Designing a nanobody against a PIN domain helical surface

Oily side chains gain from being buried, while charged and polar ones give up water reluctantly unless they find a partner. The site on this PIN domain-containing protein from Bacillota mixed both kinds: helices bearing isoleucine, leucine and aromatic rings, interspersed with arginines, glutamines and acids. A binder had to accommodate them all. Structures and effects on binding were predicted by a computer model, not measured.

Target: MRILIDTNVIMDIIQRREPFFADSYQAFRKAIENDVECLISASAATDIFYILRKAFQSAQKAKDRIEQLSQLVTFADVQSVDIHTALMRSMPDFEDAVVDAVAERNGASYILTRNIKDFAGSSVPAITPTEFLKK

Starting nanobody: QVQLVESGGGLVQAGGSLRLSCAASGYNSKFWSIGWFRQAPGKEREGVAAMIGSRGIILYADSVKGRFTISRDKGKNTVYLQMDSLKPEDTATYYCAAKDLAELYGGEYQWGQGTQVTVSS

Structure prediction before any mutation:
């Protein structure tokens, strides 16, 4: 099974964002423990770097954390076809439509996200960390 | 509790070989990194080789690529470092270390006691 993990779930863990940290962290651990292939859109790496560089005030610390993440997840390529697919989706946010297109092309079973409403109309079903822990 | 015990260090002439062993327990190879660091007197501890998670990713420091090989015994919780073509600059205390990579907030390494490697010229 494959899941695509939304950037916010990753940031919950990296930055210990309350009240979301515990469920996001335990969902991530459960996925790895059960041999679920965890994907993140490759474009999310630059978003994560931007957030962490500001938080740590160090490019090197931000890179180190991305390197650690890369050892457990696959950065899925974002291709021009994903942009074309996303433009045809009826979703609230274009960036989320691109995430859905990448998830679909990679055969993901779920998009792991806190924000189910943001993925209304997605091709790949959205699931929260809390819901994933019940599976 | 992760426990790491190194062995196999010793004195060897330049160009020689040694095989280090790390008996490891209490770690989950699916999301733990396990590998080798070294520290020469008066220098900072540096990473040498690592074996990462269930995907089996192997990383080497540039200074040891092509000379050192990290491996694992499937039937035992033992990680090895095969060190070939040893040079005097490889002289250091070698540490087995493990880290829970799922602790994305920045978990700490767990360290073994270390084993001494001395390469004579």
């Amino acid at each position: 099974m494959r899941i695509l993990i939304d950037t916010n779930v990753i940031m919950d863990i990296i930055q210990r964002r309350e009240p979301f940290f515990a469920d996001s962290y335990q969902a991530f651990r459960k996925a790895i423990e059960n041999d679920v292939e965890c994907l993140i859109s490759a474009s999310a790496a630059t978003d994560i770097f931007y957030i962490l560089r500001k938080a740590f005030q160090s490019a090197q610390k931000a890179k180190d954390r991305i390197e650690q993440l890369s050892q457990l997840v696959t950065f899925a390529d974002v291709q021009s076809v994903d942009i074309h697919t996303a433009l045809m989706r009826s979703m609230p946010d274009f960036e989320d439509a691109v995430v859905d297109a990448v998830a679909e092309r990679n055969g993901a079973s779920y998009i792991l996200t806190r924000n189910i409403k943001d993925f209304a109309g997605s091709s790949v079903p959205a699931i929260t960390p809390t819901e994933f822990l019940k599976k | 509790q992760v426990q790491l015990v190194e062995s196999g260090g010793g004195l060897v002439q330049a160009g020689g070989s040694l095989r280090l062993s790390c008996a490891a327990s209490g770690y989950n190879s699916k999301f733990w990194s396990i590998g080798w660091f070294r520290q020469a007197p008066g220098k900072e501890r540096e990473g040498v080789a690592a074996m990462i998670g269930s995907r089996g990713i192997i990383l080497y420091a540039d200074s040891v690529k092509g000379r050192f090989t990290i491996s694992r015994d499937k039937g035992k919780n033992t990680v090895y470092l095969q060190m070939d073509s040893l040079k005097p600059e490889d002289t250091a205390t070698y540490y087995c270390a493990a880290k829970d990579l799922a602790e994305l907030y920045g978990g700490e390494y767990q360290w073994g006691q270390g084993t001494q490697v001395t390469v004579s010229s």

Numbering runs sequentially along each chain, without an antibody scheme. Each mutant was compared with the parent, the best design up to that point.

E103R, in CDR3, ranked about level with the parent. The binder's Glu103 had hydrogen-bonded to target Gln68 through its backbone, and arginine kept that bond despite bringing a positive charge near target Arg29. A backbone bond needs no particular side chain, which may explain the tolerance. The substitution was not kept.

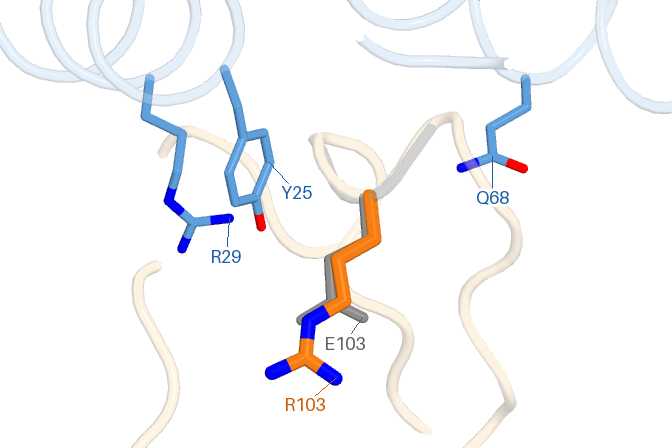
E103R near target Tyr25, Arg29 and Gln68, with the old side chain gray, the new one orange and target residues blue. Here and below, any dashes link polar atoms that lie close in one sampled model; the text counts only contacts that most of the models share.

L104M, also in CDR3, was expected to hurt. The binder's Leu104 had nestled among target Ile13, Ile14, Phe28 and Leu69, its backbone bonded to target Arg65. Methionine lost Ile14, and the neighbouring binder Tyr105 lost its own backbone bond to Arg65. An unbranched, flexible chain probably filled this hydrophobic pocket less snugly.

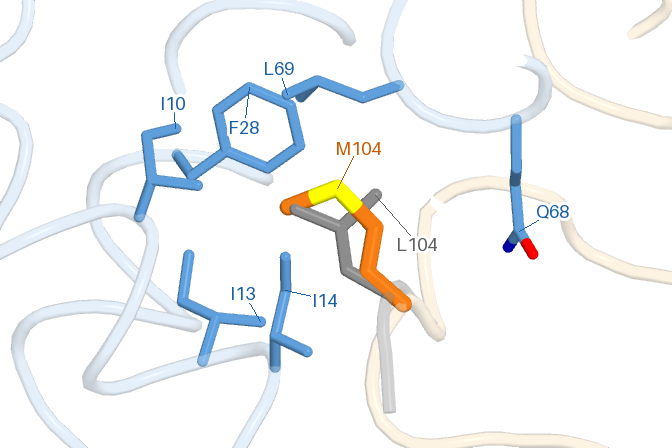
L104M among target Ile13, Ile14, Phe28 and Leu69.

L104I/Y105F brought a large predicted loss, and the model could not place the binder reliably. In the parent, Tyr105 lay against target Arg16, Phe21 and Tyr25. Isoleucine moved a branch closer to the backbone and phenylalanine removed a hydroxyl, so either modest change might have been responsible.

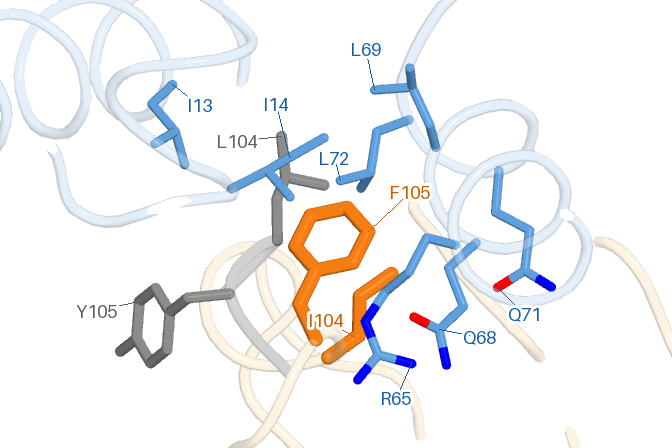
L104I/Y105F with target Ile13, Ile14, Arg65 and Leu69.

With E103L, predicted binding was weaker. Leucine settled against target Phe21 and Tyr25, and its backbone bonded to target Arg16 instead of Gln68. Meanwhile, binder Asp100 lost its salt bridge to target Arg29, and binder Leu101 left target Gln71. The new hydrophobic contacts seemed to rearrange the loop at the expense of existing ones.

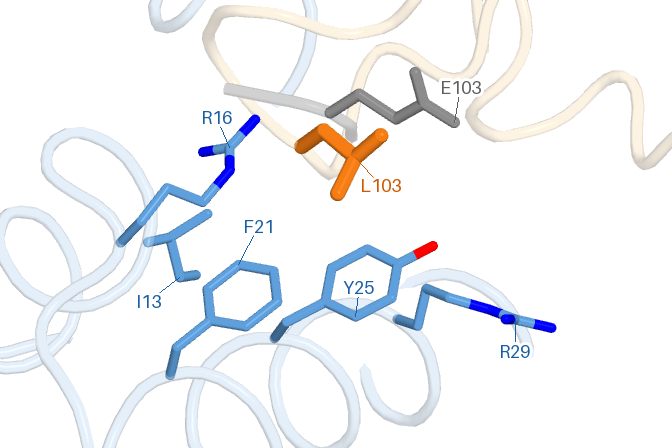
E103L near target Arg16, Phe21, Tyr25 and Arg29.

S33R, in CDR1, ranked better and became the parent. Serine had made no consistent contact, whereas the longer arginine just grazed target Gln71. Binder Leu104 also reached target Ile10, and binder Arg55 met target Leu72. The gain may have come from better seating overall, since the new direct contact was so light.

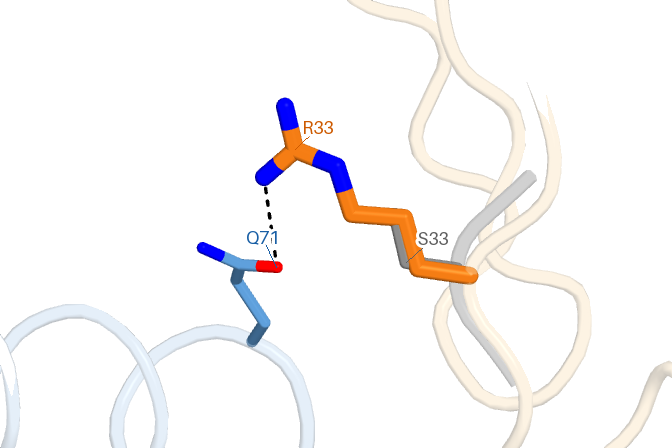
S33R beside target Gln71.

F31T/I58T/G107S gave a predicted gain and was carried forward. In CDR1, Phe31 had covered target Arg29, Ile32, Glu33 and Leu72. The smaller threonine kept Ile32 and hydrogen-bonded to Arg29, plausibly suiting this partly polar patch. Binder position 58, in CDR2, made no steady contact before or after, and Ser107 in CDR3 newly brushed target Gln68. No single substitution could be credited.

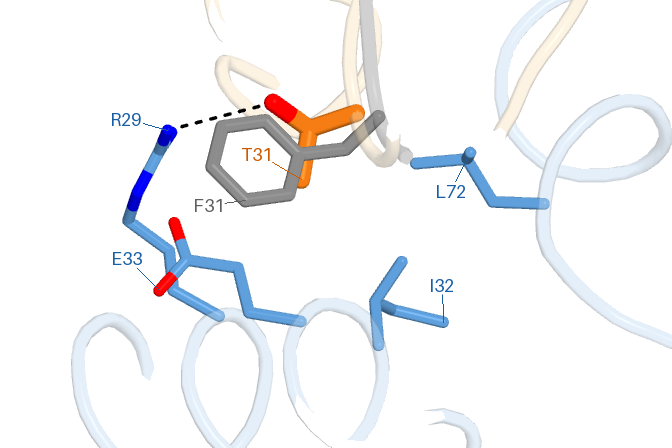
F31T among target Arg29, Ile32, Glu33 and Leu72.

R55E/D100R/L101F ranked far worse and yielded no trustworthy complex. In the parent, Arg55 of CDR2 only skimmed target Leu72, while in CDR3 Asp100 paired with target Arg29 and Leu101 rested on target Gln68, Gln71 and Leu72. Replacing that salt bridge with like charges was a plausible cause, though the other substitutions could have contributed.

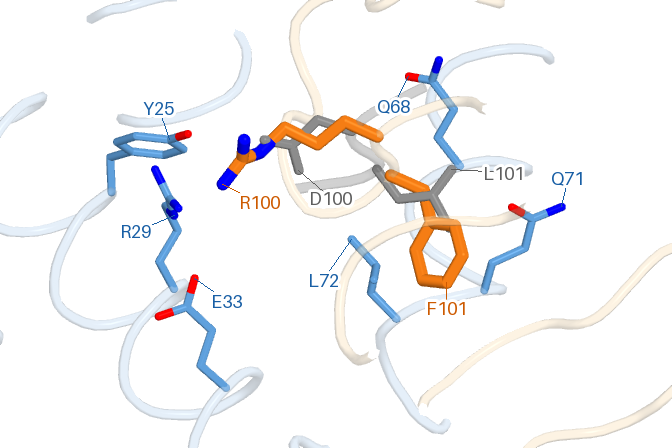
D100R and L101F near target Arg29, Gln68, Gln71 and Leu72.

L101Y alone was expected to hurt badly. Tyrosine retained leucine's packing and its backbone bond to target Gln68. Elsewhere, however, hydrogen bonds present in this parent disappeared, from binder Asn28 to target Glu33 and from binder Arg33 to target Gln71. The larger ring may have nudged CDR1 out of position.

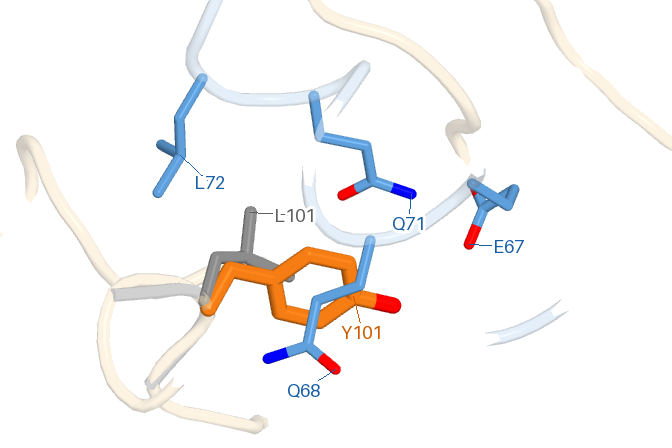
L101Y beside target Gln68, Gln71 and Leu72.

For L104K, predicted binding was much weaker, with no dependable binding geometry. Leucine had occupied the pocket around target Ile13, Ile14, Phe28 and Leu69. Lysine would have had to bury a charge there or swing away and leave it unfilled, and either would probably be costly.

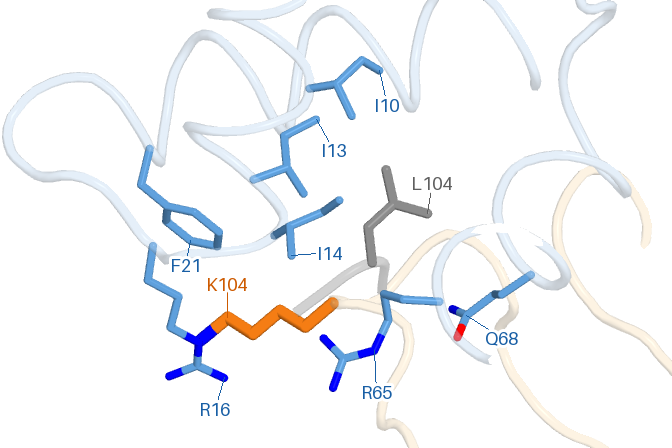
L104K, laid onto the parent's pose, near target Ile10, Ile13, Ile14 and Arg65.

N28G/S29Y, in CDR1, was expected to help, and this mutant became the parent. Glycine gave up the hydrogen bond from binder Asn28 to target Glu33, and neither serine nor tyrosine at binder position 29 touched the target consistently. The contacts did not explain the gain.

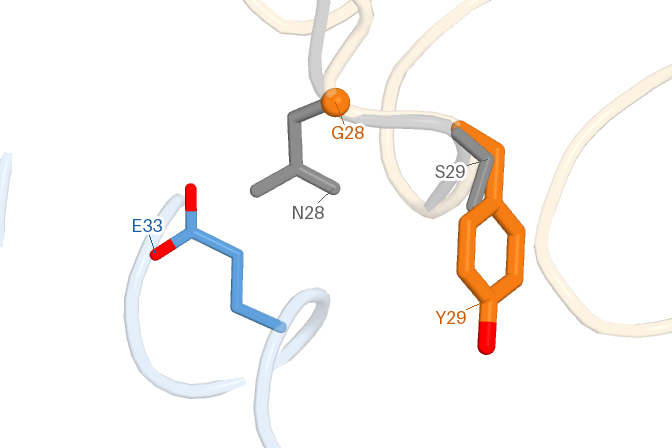
N28G/S29Y near target Glu33.

T31S/W32Y/E103A produced a large predicted loss. Binder Ser31 hydrogen-bonded to target Glu33 but, lacking threonine's methyl group, no longer leaned on target Ile32. Binder position 32, in CDR1, remained without steady contact. Ala103 moved its backbone bond from target Gln68 to Arg16, as Leu103 had. That recurring shift suggested an unfavorable loop arrangement, although the blame could not be divided.

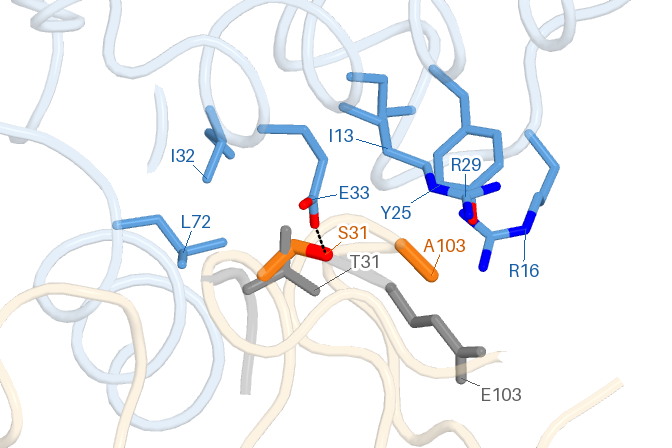
T31S and E103A with target Arg16, Arg29, Ile32 and Glu33.

L101F by itself ranked worse. Phenylalanine preserved the contacts with target Gln68, Gln71 and Leu72, but the adjacent binder Ala102 came away from target Phe28. Taken with the tyrosine result, this suggested that a ring here could keep leucine's contacts only by disturbing others.

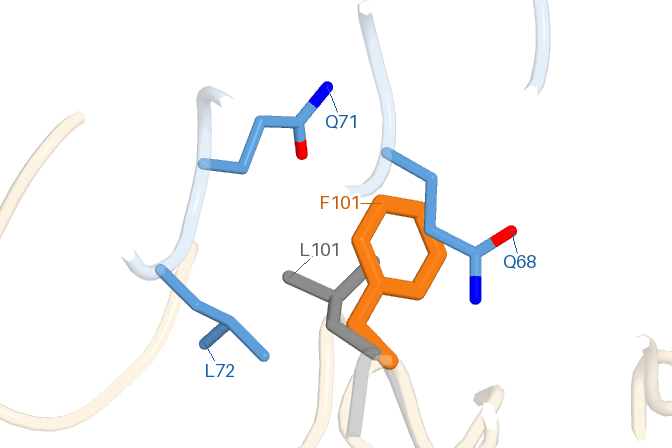
L101F beside target Gln68, Gln71 and Leu72.

G28N left predicted binding essentially unchanged, so the parent kept its glycine. Asparagine restored the hydrogen bond to target Glu33, and binder Thr31 also touched that residue. Such a bond may gain little over bonding to water. Because this mutant undid only N28G, it pointed to S29Y as the source of the earlier gain, perhaps through the shape of CDR1.

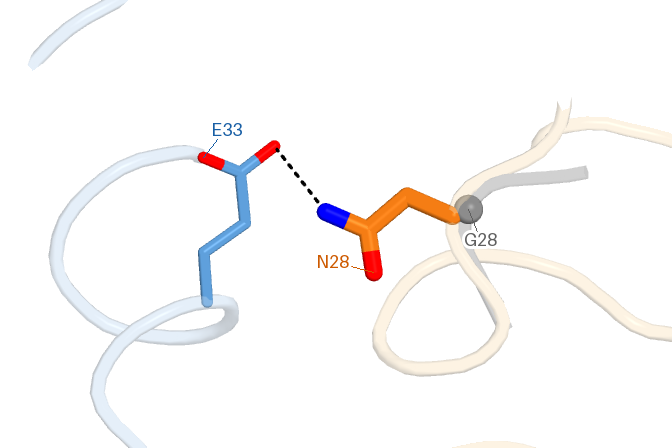
G28N beside target Glu33.

T31L/R55Y/A102F ranked far below the parent, and its placement on the target was uncertain. Binder Thr31 had touched target Ile32, Arg55 no longer had a steady partner, and Ala102 sat against target Phe28 and Arg29. A ring in place of alanine's methyl could have crowded the interface, but that substitution was never tested alone.

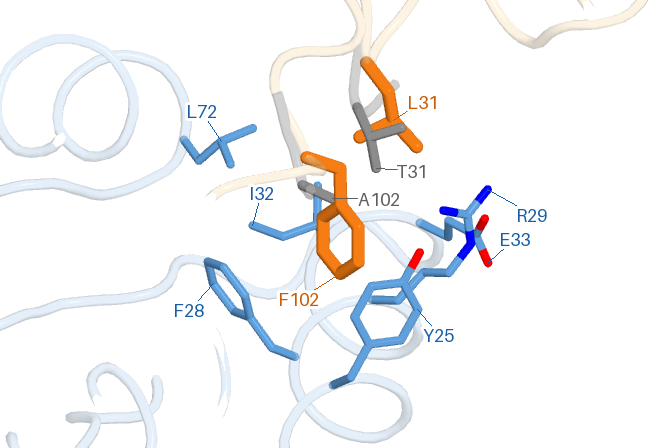
T31L and A102F near target Phe28, Arg29, Ile32 and Leu72.

K30R/T31V/L104W was a large predicted loss, again without a credible complex. In CDR1, the parent's Lys30 formed a salt bridge with target Asp35 and bonded to the backbone of target Glu33. Arginine preserved the charge and valine roughly matched threonine's shape, so tryptophan overfilling the leucine pocket was the likeliest explanation, though an unproven one.

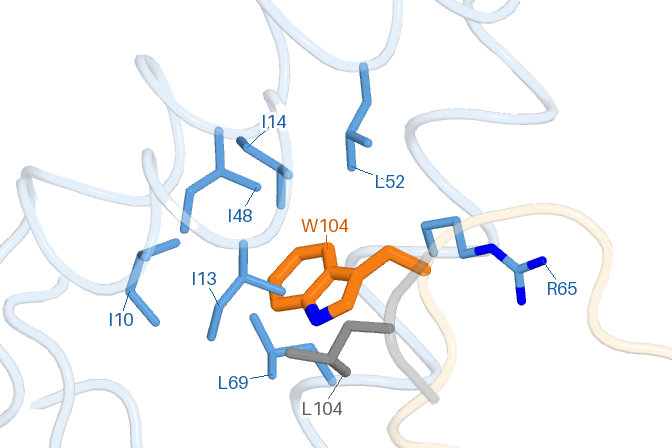
L104W among target Ile10, Ile13, Ile14 and Leu69.

Y29F/T31Y/E103R was expected to hurt. Binder Phe29, like tyrosine, made no steady contact. Tyr31 kept target Ile32, spread onto Arg29 and Leu72, and hydrogen-bonded to Arg29. Arg103 retained its backbone bond but again put like charges close together. E103R had been neutral in the starting design, which cast some suspicion on the CDR1 substitutions, but the added contacts did not account for the loss.

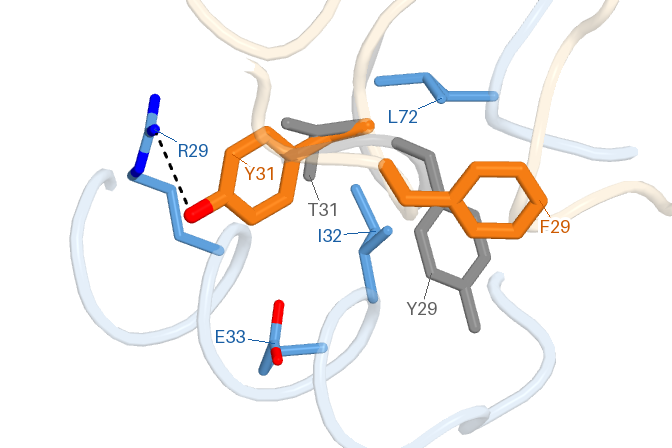
Y29F and T31Y near target Arg29, Ile32, Glu33 and Leu72.

The best design carried N28G/S29Y/F31T/S33R/I58T/G107S. It ranked far better than the starting nanobody, and its interface was predicted with confidence.

Final nanobody: QVQLVESGGGLVQAGGSLRLSCAASGYGYKTWRIGWFRQAPGKEREGVAAMIGSRGITLYADSVKGRFTISRDKGKNTVYLQMDSLKPEDTATYYCAAKDLAELYGSEYQWGQGTQVTVSS

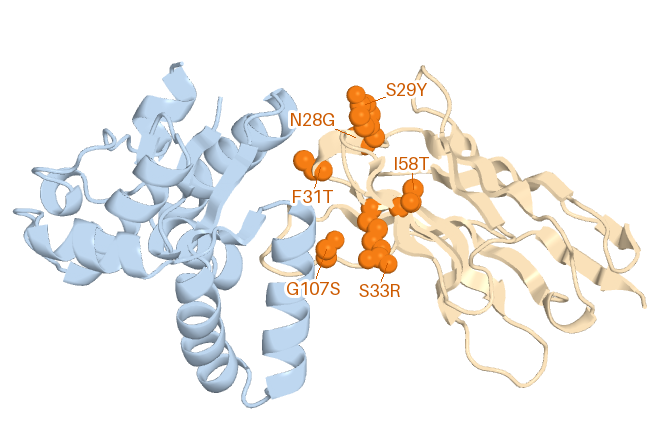
The final complex, with the target pale blue, the binder pale orange and side chains that differ from the start shown as orange spheres.

Overall, the predictions favored a closely fitted CDR3. They preferred leucine at binder position 104, in the pocket of target Ile10, Ile13, Ile14, Phe28 and Leu69, and leucine at 101, against target Gln68, Gln71 and Leu72. The best design also kept a small Ala102 on target Phe28, an aromatic Tyr105 by target Phe21 and Tyr25, and backbone bonds to target Arg65 and Gln68. Around these, binder Asp100 and Lys30 complemented the charges of target Arg29 and Asp35, although they, like Ala102 and Tyr105, were never varied alone.

In CDR1, the predictions favored a long, polar Arg33 reaching target Gln71 and, less directly, Tyr29 and a compact Thr31. They argued against methionine or lysine at binder position 104, rings at 101, and changes at 103 that shifted its backbone bond from target Gln68 to Arg16. Added contacts were no guarantee of a predicted gain, especially when existing ones were displaced.